Designing a minibinder against BadG

The target is the bacterial benzoyl-CoA reductase subunit BadG.

Target sequence: MEYKIGIDLGSTAIKTVIVKDTELLWKKVVPTAPGQEALALKLIDDGLTDLAIKKKDIGGISVTGYGKNLITQAHTVIDEVSANAWGVYLLSDKKARTVINIGGQDIKIIRISEDGKLSDFKMNDKCAAGTGRFFEMAGRILDTPIYDFATLADNADASINLNSTCAVFAESEIVSLLAKGTKKENIIRGLHESIARRIAGMLGNQEIEDDLYLDGGAANNGGLASAIEDEIFRAVNVLSYPQFTVAYGAACFLM

Starting binder: DIEELEDELDPEELLIYLALREMGDDEEEAIKIARSILESDDFEVFASEFLELVDYYKVAKEIGNEELVEYAKERYEDFVEEIEEDVEEEEQ

Every structure and binding outcome described here is a computational prediction, not a measurement.

1. Is the L15→M/E52→L/D78→V variant predicted to bind more or less avidly than the starting design? About equally, so the start remains the current lead. In binder helix 2, M15 touches target N69 and L70 just as leucine does. In helix 4, L52 removes a negative charge near target E80 and D106 but loses contact with Y66. In helix 5, V78 gives up a salt bridge to target K126. Gains and losses may cancel.

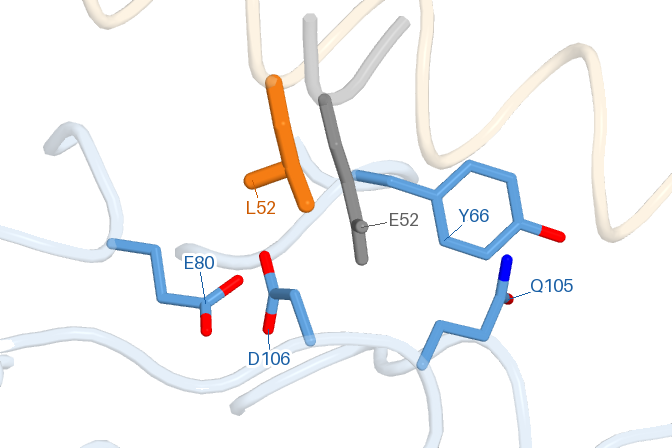
E52→L beside target Y66, E80, Q105 and D106, with the old side chain gray, the new one orange and target residues blue. Dashes in these pictures mark polar contacts in a single prediction; some don't hold up in repeat predictions, and the text doesn't count them.

2. Rank Y71→Q against the current lead: which is predicted to bind more strongly? The variant, which becomes the lead. This helix 5 residue still touches target M123, and its backbone hydrogen bond shifts from target N124 to M123. Binder R75 gains a salt bridge to target D106 and a hydrogen bond to the N124 backbone. The slimmer glutamine may leave room for the arginine to settle.

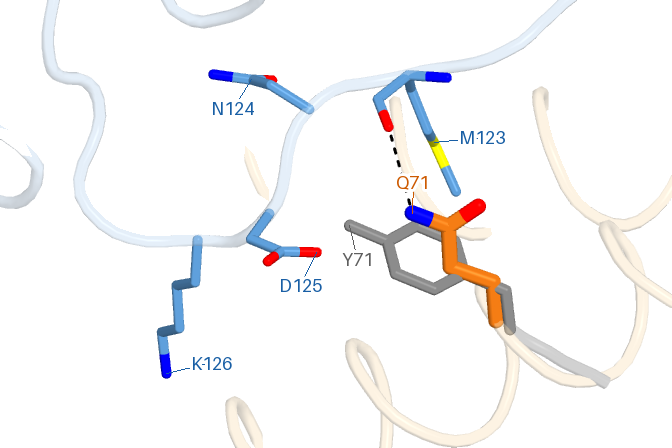
Y71→Q with target M123, N124, D125 and K126.

3. If the binder carried P11→R/E44→F/A47→M, would its predicted binding get stronger? Yes, and all three are kept. In helix 2, R11 reaches target L70, where proline makes no lasting contact. In helix 4, F44 lies against target A33, P34 and Q36, a patch the glutamate only grazes, and M47 extends to target Y66 and L70. Longer or bulkier side chains plausibly bury more of this largely nonpolar surface, though their separate contributions are unknown.

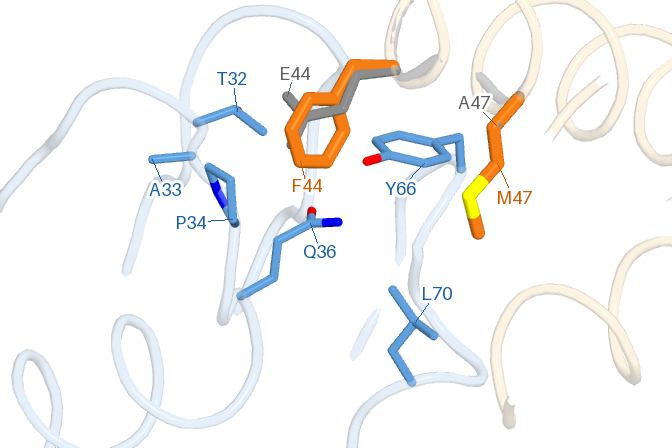
E44→F/A47→M with target T32, A33, P34, Q36, Y66 and L70.

4. Would S48→I/L68→M be expected to outcompete the current lead for the target? Yes, plausibly, and it takes over. I48 in helix 4 sacrifices serine's hydrogen bond to target Q105 but sets a larger nonpolar group against S11 and Y66. M68 in helix 5 adds target K122 to its contacts with F121 and M123. Binder A60 and N65 also engage target F121. Closer packing may outweigh the lost hydrogen bonds, which include one from binder Y56 to target D106.

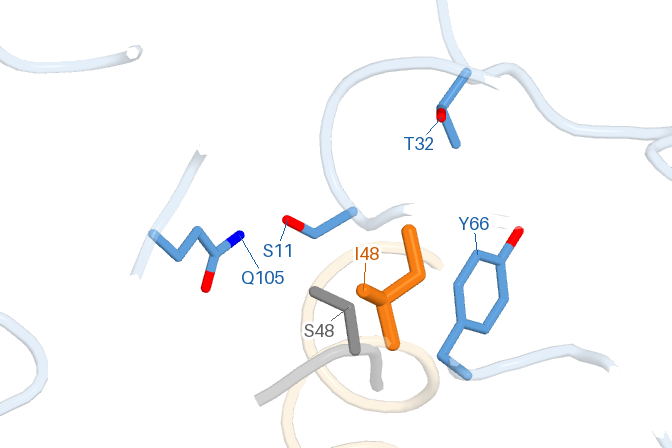
S48→I with target S11, T32, Y66 and Q105.

5. True or false: E52→D/I63→L/V69→M weakens predicted binding. True, so the lead stands. L63 in helix 4 broadens its contact from target D120 and F121 to include L118 and S119, while helix 5 position 69 stays off the interface. Binder D52, however, keeps its charge near target E80 and D106 while losing contact with Y66, and binder R11 loses a salt bridge to target E37. Repulsion without compensating packing is one possible cause.

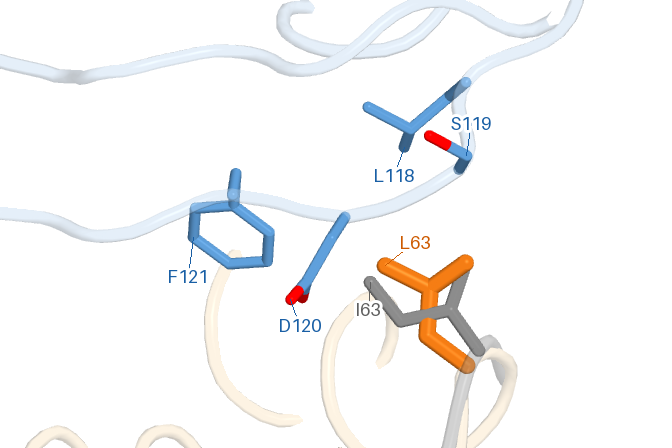
I63→L with target L118, S119, D120 and F121.

6. Does the E12→F/L15→A/F44→L/Y56→K variant bind more or less avidly than the current lead in the prediction? Much less avidly, and it is dropped. In helix 2, F12 still touches target L70, but A15 falls short of N69 and L70. Binder L44 loses target T32. In helix 4, K56 forms a salt bridge with target E80 and still touches V81, F121 and M123, but without a broad aromatic ring. The new charge pair probably cannot repay thinner packing at several sites.

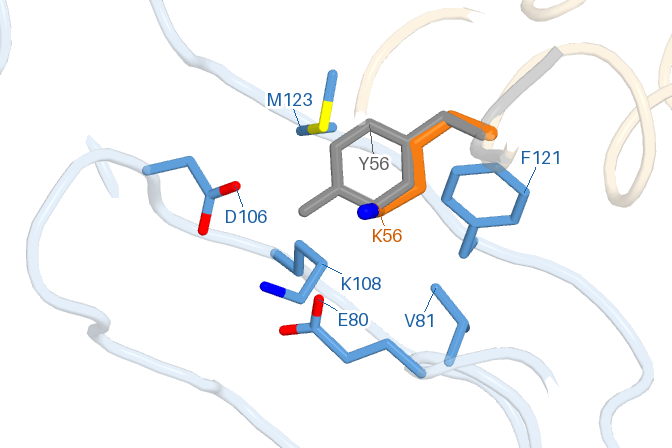
Y56→K with target E80, V81, D106, K108, F121 and M123.

7. Between D55→S/V59→A and the current lead, which has the stronger predicted binding? The lead, by far, and it stays. In its helix 4, D55 forms a salt bridge with target K68, and V59 rests against target D79 and F121. The substitutions remove the charge and trim the nonpolar side chain. The variant cannot be placed reliably on the target, so its contacts are unknown, and either loss could be responsible.

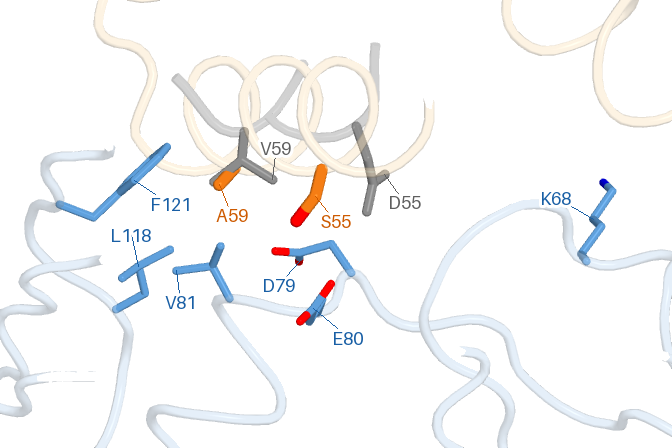
D55→S/V59→A with target K68, D79, E80, V81, L118 and F121.

8. With E12→M/L15→N/F44→I/L51→I, would the binder be expected to hold the target more tightly? No, far more weakly, so none is kept. Binder M12 and I51 preserve contact with target L70 and Y66, respectively. Binder N15 hydrogen-bonds to the target N69 backbone but leaves L70, and I44 loses the whole T32–P34 loop. A short, branched isoleucine seems unable to match phenylalanine's reach, and a polar residue at 15 may suit its leucine neighbour on the target poorly.

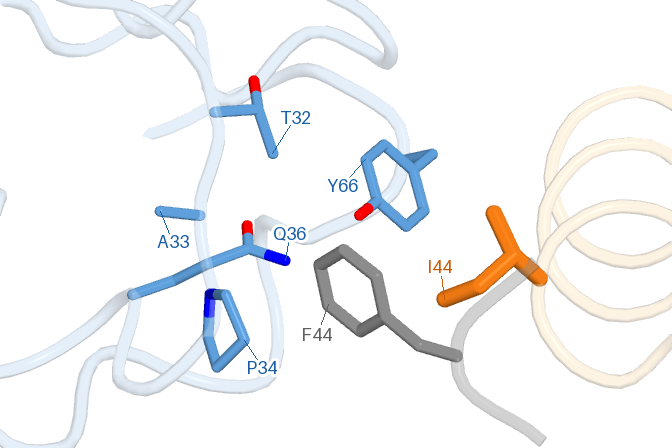
F44→I with target T32, A33, P34, Q36 and Y66.

9. Is L15→W/Y56→F/A60→V/R75→I predicted to outcompete the current lead? No, it loses heavily and is set aside. No trustworthy bound arrangement emerges, so only the lead's contacts offer clues. Binder R75 loses the charge that pairs with target D106, and Y56, beside target V81 and K108, loses its hydroxyl. Tryptophan at 15 and valine at 60 might crowd target L70 and F121, respectively. The cause cannot be singled out.

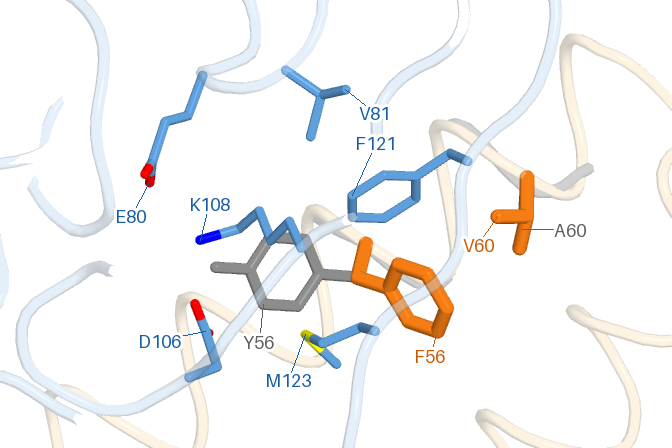
Y56→F/A60→V with target E80, V81, D106, K108, F121 and M123.

10. True or false: F44→L/V59→G/M68→G makes for a weaker binder in the model. True, much weaker, and the lead is unchanged. Binder L44 retains only P34 of the target loop. G59 hardly reaches target F121, and G68 abandons target F121, K122 and M123. Glycine also tends to destabilize helices, so both lost packing and a looser scaffold may contribute.

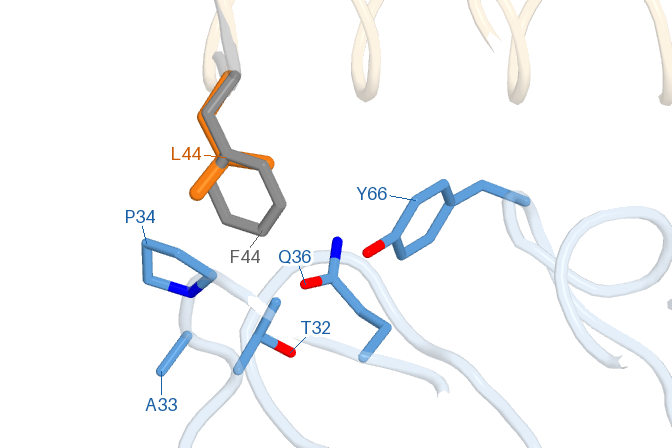
F44→L with target T32, A33, P34, Q36 and Y66.

11. Is E52→N/L53→I/I63→L/I83→L predicted to bind more or less avidly than the current lead? More avidly, and all four carry forward. Binder N52 removes the negative charge near target E80 and D106 and hydrogen-bonds to target S11. Binder L63 again spans target L118 through F121, while 53 and 83 remain off the interface. Since L63 also appears in the weaker variant of step 5, neutral asparagine rather than aspartate is a plausible difference, although the accompanying substitutions differ too.

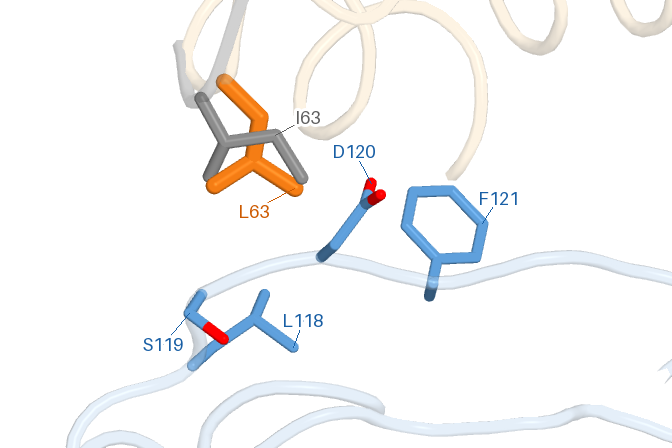
I63→L with target L118, S119, D120 and F121.

12. Rank L15→V/V54→A/A72→M against the current lead: which looks stronger in the prediction? The variant, now the lead. Binder V15 keeps target N69 and L70, A54 in helix 4 stays clear of the target, and M72 in helix 5 just brushes M123. Binder F44 gains target Y66, and R11 trades its salt bridge to target E37 for contact with L70 and the N69 backbone. The helices may seat slightly differently, but the contacts do not clearly explain the gain.

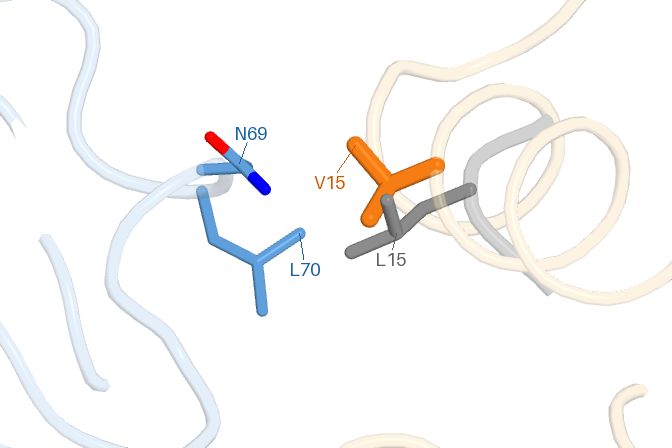
L15→V with target N69 and L70.

13. If the binder carried D55→N, would its modelled binding get stronger? No, it would stay about the same, so D55 is retained. Asparagine loses the salt bridge to target K68 but still lies against that residue and hydrogen-bonds to the backbone of target G65 and Y66. The charge therefore seems dispensable when other polar contacts replace it. This raises suspicion of V59→A in step 7, though serine might simply be too short at 55.

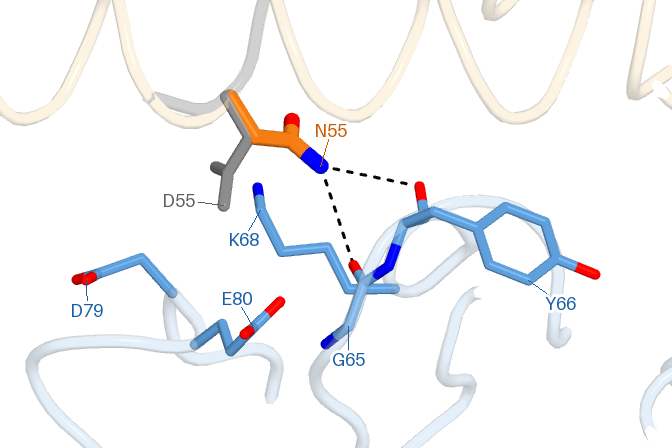
D55→N with target G65, Y66, K68, D79 and E80.

14. Would N52→I/M72→R be expected to outcompete the current lead? Plausibly not; they look evenly matched, and the lead stays. Binder I52 keeps target Y66 but loses the hydrogen bond to S11. Binder R72 rests against target M123 and, like R75, forms a salt bridge with D125, while binder Q71 loses its hydrogen bond to the target N124 backbone. These exchanges may offset one another.

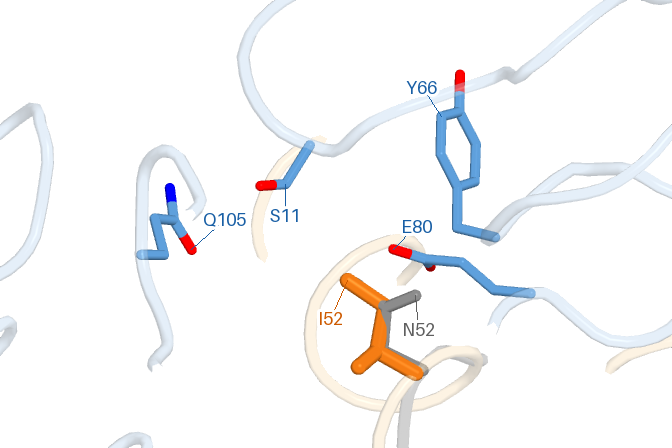
N52→I with target S11, Y66, E80 and Q105.

The best design comes from step 12 and combines the substitutions of steps 2, 3, 4, 11 and 12. It is predicted to bind far better than the start, with a confidently modelled interface.

Final binder: DIEELEDELDREELVIYLALREMGDDEEEAIKIARSILESDDFFVFMIEFLNIADYYKVAKELGNEEMVEQMKERYEDFVEELEEDVEEEEQ

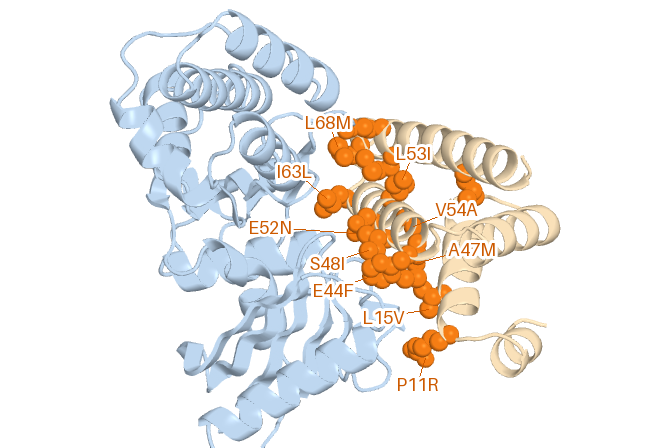
The final complex, with the target pale blue, the binder pale orange and side chains that differ from the start as orange spheres.

The predictions favor a binder that covers two largely nonpolar regions of BadG. Around target P34, Y66 and L70, they favor aromatic F44, hydrophobic M47, I48 and L51, a modest aliphatic side chain at 15, and the long R11. Around target V81, F121 and M123, they favor Y56, V59, small A60, L63 and M68.

Polar binder residues complete the interface: N65 at target D120, Q71 along the M123–N124 backbone, R75 at D106, and aspartate or asparagine at 55 beside K68. Binder position 52 appears best left uncharged near target E80 and D106.

The predictions argue against an acid at binder position 52, replacing the rings at 44 or 56, cutting 15, 59 or 68 down to alanine or glycine, and trading packing for an extra salt bridge. Only Y71→Q and D55→N are tested alone, so the other preferences are inferences from grouped substitutions and modelled contacts.